The target is a pyocin activator PrtN family protein from Methylococcaceae.

Target sequence: MQHKVSTYFALLAEFGSAHIPLDSIAQKFLDIDVQTAKNKAAKQQLPFPCIRINGQKSPWFVDAGVLAIFLDQKMEEAQKTWKKMNE

Starting binder sequence: SSEEELMELILFLAVIVAAYGYAVVEFALKESDDPEFQEFVRMALKNEDKMLKFIDKKEYKKNKKKAKKMSKEEMLEFFKKVFEEMKEALNQ

Backbone model:
């Protein structure tokens, strides 16, 4: 699978960091509330790994490159589904 | 870290785009046949304002002076450098 630089660049440009807070993307990219996202991160039930640097009370982060790969995969899956339904 | 270094390069790229705008983008687009690089260059123009908000005003002025001393060819090579470092970061 080819990873698109454009998606990675767009995330870096929007967030200004290679480490993106899970809170900032829970609704936008996962369509779940922040508390649900945190619970899933702790249970390793999100479709990508998340990290906390300082333990239980610190924020969750996702790497911008990992998130870019996930988003590109989702866009590719949607394109395949659309093509199947319009054949 | 290498991630902090990449962000510094991206922010300087935003300063180049802010200083030269459409002219540097047009030059970079004409000098490459690589569609992915061309998309990156267009994205740099589209997202310049977002990136600039992460630079304080003092640092912006300092970097703008540096950017104004660069030739078009040096600016193009800087675009290529950032593009390649982003590709490398994605492959890790």
């Amino acid at each position: 699978m080819q990873h698109k630089v454009s998606t990675y660049f767009a995330l870096l440009a929007e967030f200004g960091s290679a480490h993106i807070p899970l809170d900032s993307i829970a609704q936008k990219f996962l369509d779940i509330d922040v508390q649900t996202a945190k619970n899933k991160a702790a249970k390793q039930q999100l479709p990508f790994p998340c990290i906390r640097i300082n333990g239980q009370k610190s924020p969750w982060f996702v790497d911008a490159g990992v998130l870019a790969i996930f988003l590109d995969q989702k866009m590719e899956e949607a394109q395949k589904t659309w093509k199947k339904m319009n054949e | 870290s290498s991630e902090e270094e990449l962000m510094e390069l991206i922010l300087f790229l935003a300063v180049i785009v802010a200083a030269y705008g459409y002219a540097v983008v047009e030059f970079a687009l004409k000098e490459s046949d690589d569609p992915e690089f061309q998309e990156f260059v267009r994205m740099a123009l589209k997202n310049e304002d977002k990136m600039l908000k992460f630079i304080d005003k003092k640092e912006y002025k300092k970097n703008k002076k540096k950017a104004k001393k660069m030739s078009k060819e040096e600016m193009l090579e800087f675009f290529k450098k950032v593009f390649e470092e982003m590709k490398e970061a994605l492959n890790q």

All structures and binding outcomes described here are computational predictions, and none has been measured.

Leu90His, in helix 5 of the binder, ranks worse than the starting design, which remains the template. Leucine lies against target His3, Val5 and Tyr8. Histidine keeps His3 and Tyr8, reaches Gly65 and forms a hydrogen bond to target Asp63, but leaves Val5. The new polar bond apparently does not compensate for the lost nonpolar packing.

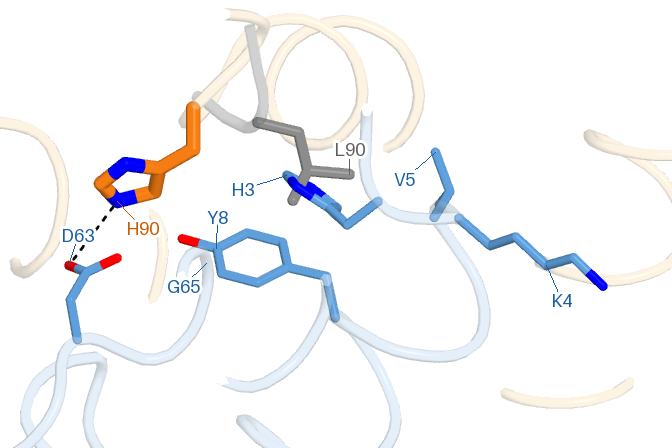
Leu90His near target His3, Val5, Tyr8 and Asp63, with the old side chain in gray, the new one in orange and target residues in blue. Dashes in these pictures mark polar contacts in a single prediction; only those that persist from model to model count as bonds in the text.

The double mutant Glu3Thr/Leu90Tyr ranks worse and is not kept. In helix 1, threonine preserves the contact with target Ala18 and removes a negative charge near target Asp63. Tyr90 spreads onto target Lys4, Gly65, Ala68 and Ile69 but, like histidine, gives up Val5. Binder Phe83 also leaves Val5, and binder Glu36 loses its hydrogen bond to that residue's backbone. Poorer coverage of Val5 is a plausible cause, although the replacements are not tested separately.

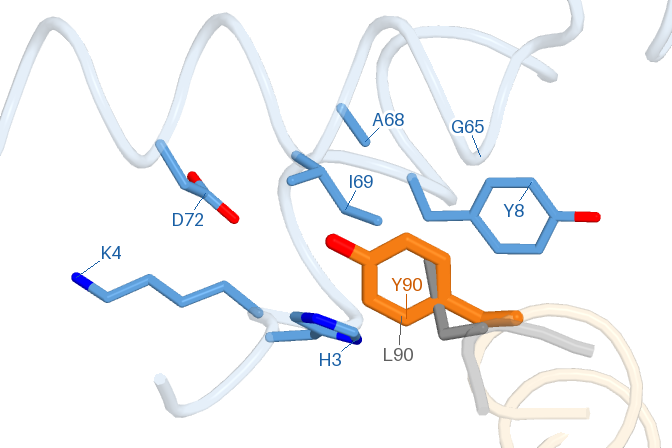
Leu90Tyr with target His3, Lys4, Tyr8, Gly65, Ala68 and Ile69.

With Asn47Tyr, in helix 3, the binder ranks better, and this mutant becomes the template. Asparagine touches only target Ala13, whereas tyrosine covers Phe9, Ala10 and Ala13 along the target helix. Binder Lys50 also comes to rest on target Glu14. The small alanine side chains probably leave room for a broad ring to bury nonpolar surface beside Phe9.

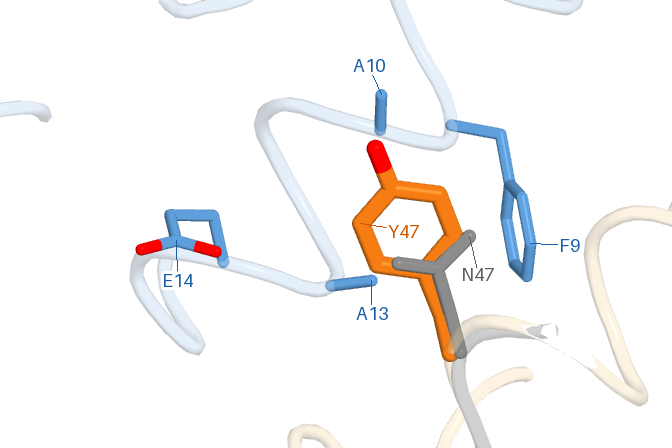
Asn47Tyr with target Phe9, Ala10, Ala13 and Glu14.

Met86Phe, in helix 5, ranks worse than the new template. The ring retains methionine's contacts with target Val5, Tyr8 and Phe9 and adds Leu12. However, binder Ile10 loses target Phe9 and Leu12, and binder Phe83 loses target Val5. A rigid ring seems to displace neighbors that the flexible methionine accommodates.

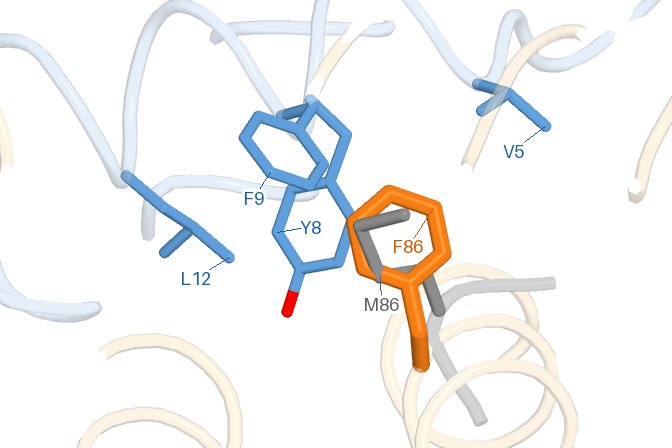
Met86Phe with target Val5, Tyr8, Phe9 and Leu12.

Phe54Trp, in helix 3, leaves the ranking about the same, and the template keeps phenylalanine. Both rings lie over target Glu14, Phe15 and Gly16, where the helix gives way to a loop. Tryptophan adds a hydrogen bond to the backbone of target Ala13 without evident benefit, suggesting that the shared aromatic packing matters more.

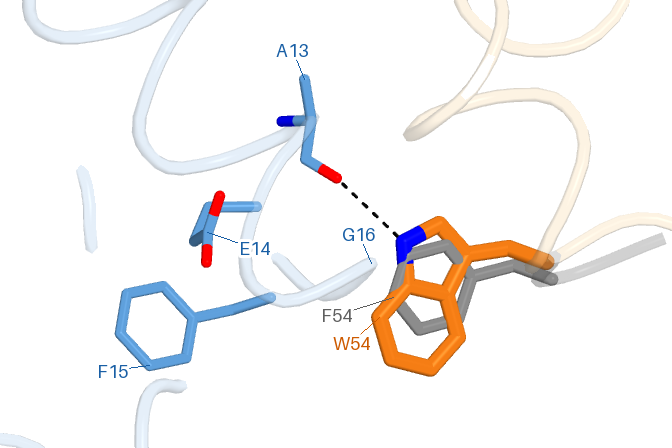
Phe54Trp with target Ala13, Glu14, Phe15 and Gly16.

At the same position, Phe54Met ranks worse. Methionine reaches target Gly16 but no longer Glu14 or Phe15. Elsewhere, binder Met7 leaves target Ser17 and binder Ala44 leaves target Phe9, while binder Glu39 gains a hydrogen bond to target Ser6. A narrow chain probably cannot cover the end of this helix as a flat ring does.

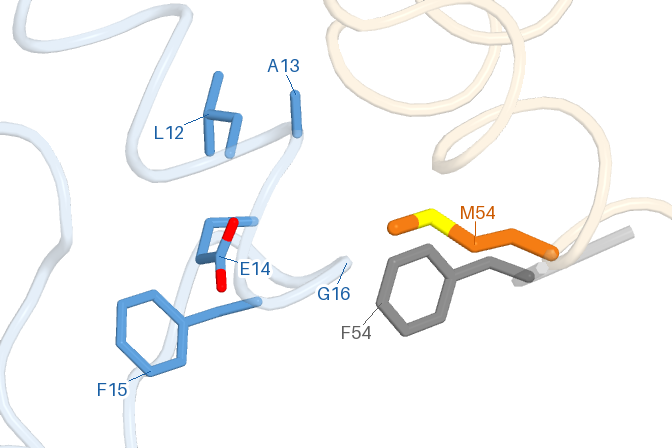
Phe54Met with target Leu12, Ala13, Glu14, Phe15 and Gly16.

The combination Phe54His/Met86Phe ranks far worse. His54 hydrogen-bonds to the backbone of target Ala13, Glu14 and Gly16 and packs against Phe15 and Gly16. Phe86 again reaches target Leu12, while binder Ile10 loses target Phe9 and Leu12 and binder Leu6 loses target Tyr8. Since Met86Phe alone costs less, the smaller, more polar ring at 54 probably adds to the penalty despite its hydrogen bonds.

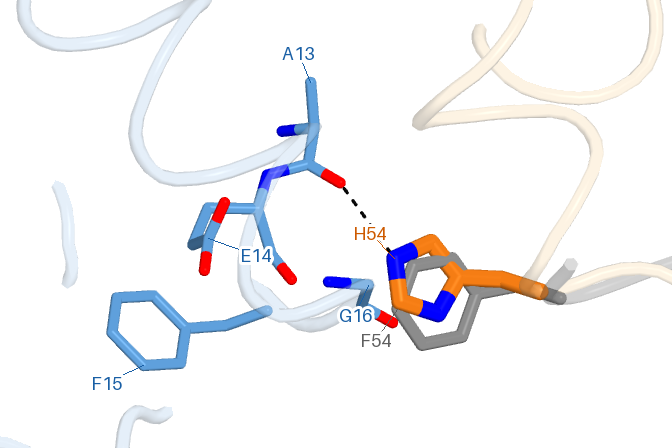
Phe54His with target Ala13, Glu14, Phe15 and Gly16.

Met43Ser/Ala89Leu ranks better, and both replacements join Tyr47 in the template. In helix 3, Met43 spans target Ser6, Phe9 and Ala10, whereas serine touches only Phe9. In helix 5, Leu89 merely grazes target Tyr8, against which alanine packs. The new contacts arise nearby: binder Leu90 meets target Lys4, and binder Asn91 rests on target Gln2 and hydrogen-bonds to the backbone of His3. The binder may settle closer to the target's N-terminal segment, but neither replacement can be credited alone.

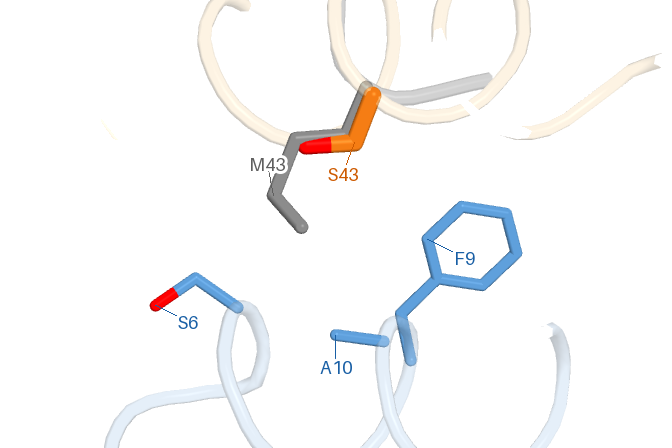
Met43Ser with target Ser6, Phe9 and Ala10.

Glu39Tyr/Met51Val, both in helix 3, ranks far worse. Tyr39 makes only marginal contact with target Ser6, where glutamate packs. The shorter Val51 keeps target Ala13 but loses Phe9. Binder Lys50, Leu90 and Asn91 also part from target Glu14, Ile69 and Gln2, respectively. Reduced burial of Phe9 may contribute, though the effects of the two replacements cannot be separated.

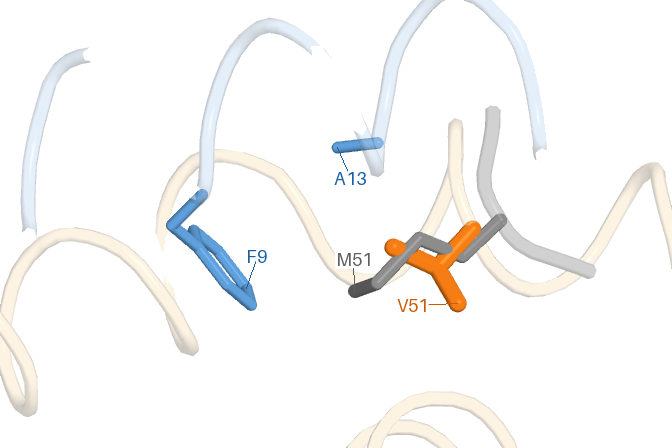
Met51Val with target Phe9 and Ala13.

In helix 1, Met7Phe also ranks far worse. Phenylalanine touches the same target residues as methionine: Leu12, Gly16 and Ser17. Yet binder Ile10 loses target Leu12, binder Lys50 loses target Glu14, and the hydrogen bond from binder Glu36 to the target Val5 backbone disappears. These scattered losses suggest that the bulkier ring shifts the fit of the whole binder.

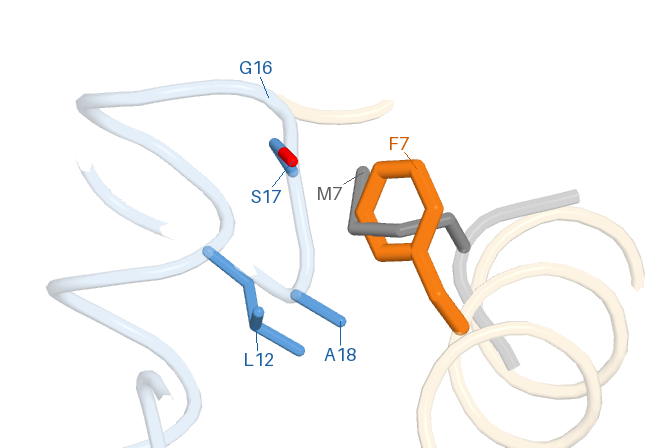
Met7Phe with target Leu12, Gly16, Ser17 and Ala18.

The helix 3 mutant Ser43Ala/Lys50Val ranks worse. Alanine touches target Phe9 just as serine does. Valine still packs against target Glu14 but cannot form the salt bridge that lysine makes. Binder Leu90 loses target Lys4, and binder Asn91 loses its contacts with target Gln2 and the His3 backbone. Removal of the charge pair is a reasonable explanation, but an effect of Ala43 is not excluded.

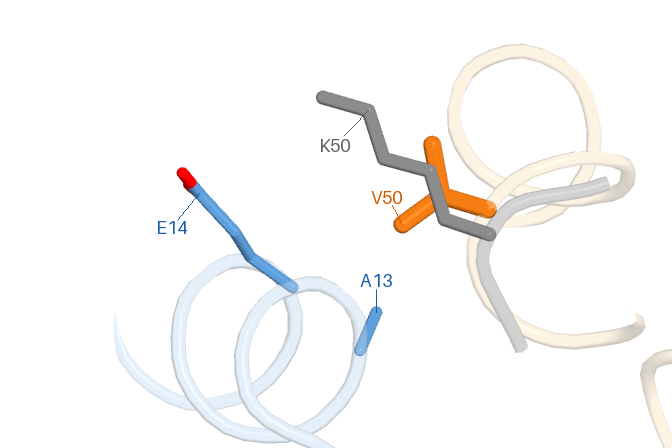
Lys50Val with target Ala13 and Glu14.

Phe40His, in helix 3, ranks far worse. In the template, Phe40 packs against target Phe9 amid other nonpolar binder side chains. The mutant yields no reliable bound arrangement, so its contacts cannot be described. Histidine is presumably too polar for this environment, where burying its nitrogens without partners would be costly.

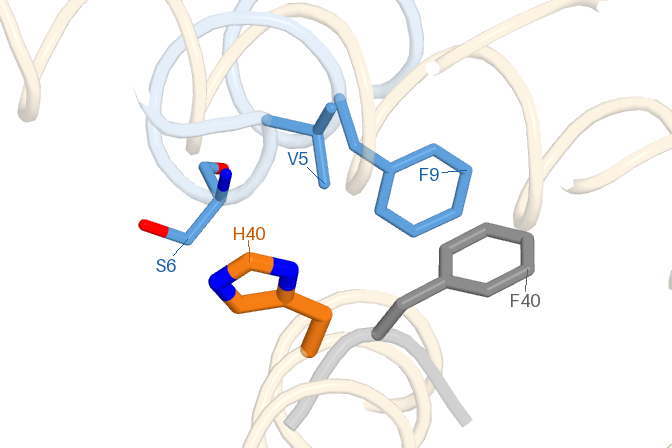
Phe40His with target Val5, Ser6 and Phe9, shown with the mutant superposed on the template's pose.

The conservative replacement Ile10Leu, in helix 1, ranks worse. Both isomers contact target Phe9 and Leu12, so the local contacts do not explain the result. Farther away, binder Glu36 loses its hydrogen bond to the target Val5 backbone, and binder Lys50 moves from target Glu14 to Ala13. The different branching may subtly alter how the helices sit.

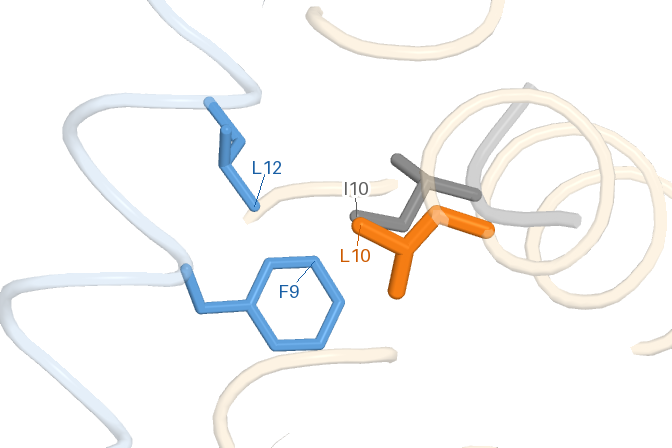
Ile10Leu with target Phe9 and Leu12.

With Glu3Trp, the binder ranks far worse. Glutamate packs against target Ala18 and lies near the like-charged Asp63. Tryptophan removes that charge but scarcely reaches Ala18, and binder Asn91 loses target Gln2 and His3, including the backbone hydrogen bond. Any electrostatic relief appears to be outweighed by the difficulty of fitting a large ring here.

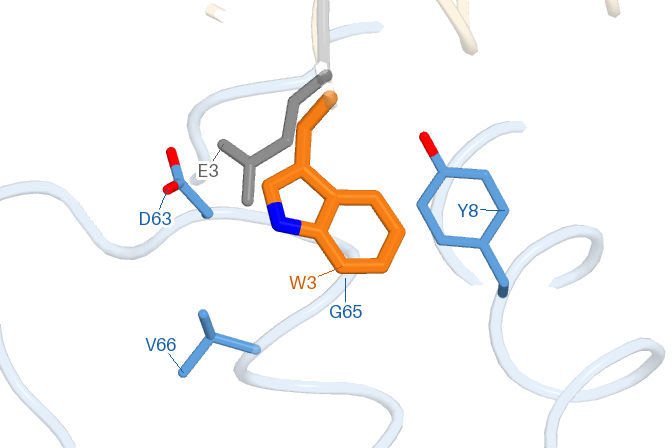
Glu3Trp with target Tyr8, Asp63, Gly65 and Val66, shown with the template binder superposed on the mutant's pose.

Met51Arg ranks worse than the template. Arginine is long enough to keep methionine's contacts with target Phe9 and Ala13, but it brings a charge to a nonpolar patch, which is probably unfavorable. Binder Lys50, Leu90 and Asn91 also lose target Glu14, Lys4 and His3, respectively.

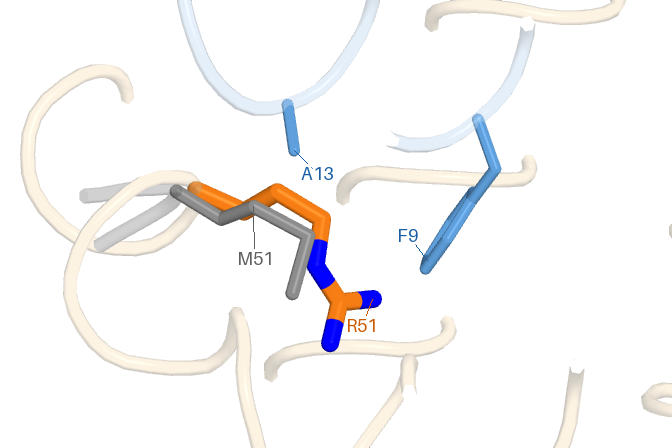
Met51Arg with target Phe9 and Ala13.

Phe54His/Met86Phe, now made on the template carrying Ser43 and Leu89, again ranks far worse. His54 hydrogen-bonds to the backbone of target Ala13 and Gly16 but packs only against Gly16, giving up Glu14 and Phe15. Phe86 keeps target Val5 and Tyr8 but loses Phe9. Binder Glu3 and Met7 leave target Ala18 and Ser17, and binder Glu36 loses its bond to target Val5. New contacts elsewhere, including binder Glu4 with target His19, apparently do not offset the lost packing.

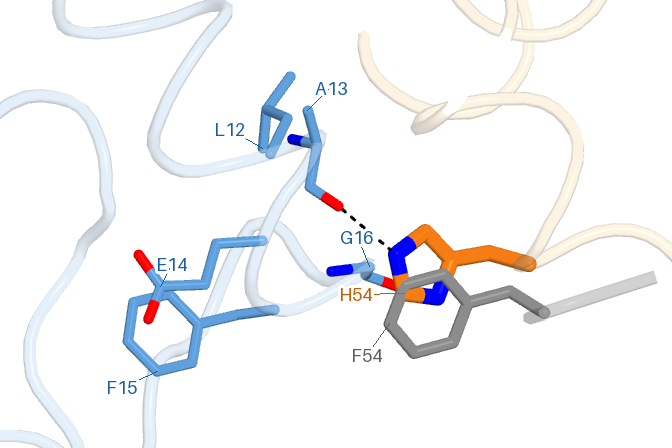
Phe54His with target Leu12, Ala13, Glu14, Phe15 and Gly16.

Glu39Lys/Phe83Tyr ranks about level with the template and is not adopted. Lys39 rests on target Ser6 as glutamate does, and Tyr83, in helix 5, preserves the contact with target Val5. Together, the charge reversal and added hydroxyl appear tolerated. Binder Glu36, Lys50 and Leu90 lose packing on target Val5, Glu14 and Lys4, respectively, so such losses need not always lower the ranking.

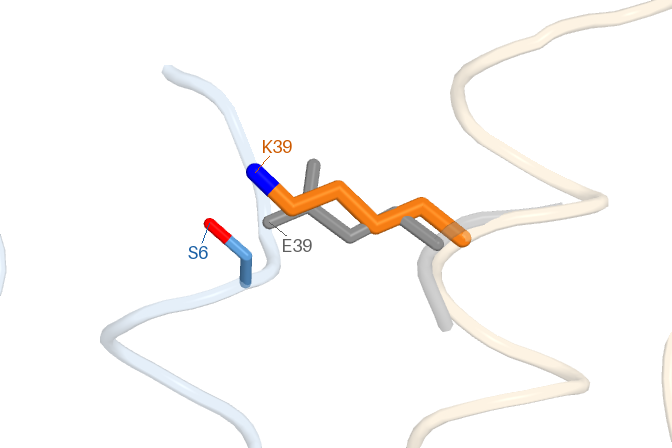
Glu39Lys with target Ser6.

The best design overall is Met43Ser/Asn47Tyr/Ala89Leu. It ranks far better than the starting binder, and its interface is predicted with confidence.

Final binder sequence: SSEEELMELILFLAVIVAAYGYAVVEFALKESDDPEFQEFVRSALKYEDKMLKFIDKKEYKKNKKKAKKMSKEEMLEFFKKVFEEMKELLNQ

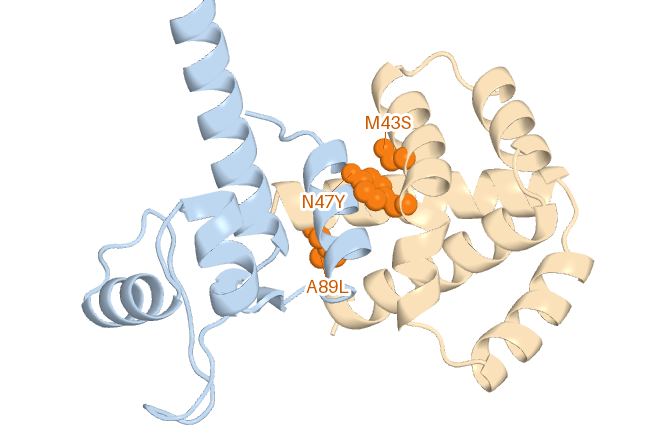
The final complex, with the target in pale blue, the binder in pale orange and the side chains that differ from the start as orange spheres.

The predictions favor a binder that closely covers the nonpolar face of the target helix formed by Val5, Tyr8, Phe9, Leu12 and Ala13. Around target Phe9, they favor phenylalanine at binder position 40, isoleucine at 10, methionine at 51 and tyrosine at 47, the only replacement that improves the ranking on its own. Flexible methionines suit binder positions 7 and 86, and leucine at 90 maintains packing on target Val5. Position 54 is best served by a large aromatic ring, either phenylalanine or tryptophan, over target Glu14, Phe15 and Gly16.

Around this core, the favored design pairs binder Lys50 with target Glu14 and hydrogen-bonds Glu36 and Asn91 to the target backbone at Val5 and His3. Serine at binder position 43 and leucine at 89 are supported only as a pair. The predictions disfavor phenylalanine at 7 or 86, tryptophan at 3, and histidine at 40 or 90 or arginine at 51 in place of nonpolar residues. In these mutants, an added hydrogen bond or a wider reach does not improve predicted binding when it comes at the expense of packing on the target helix.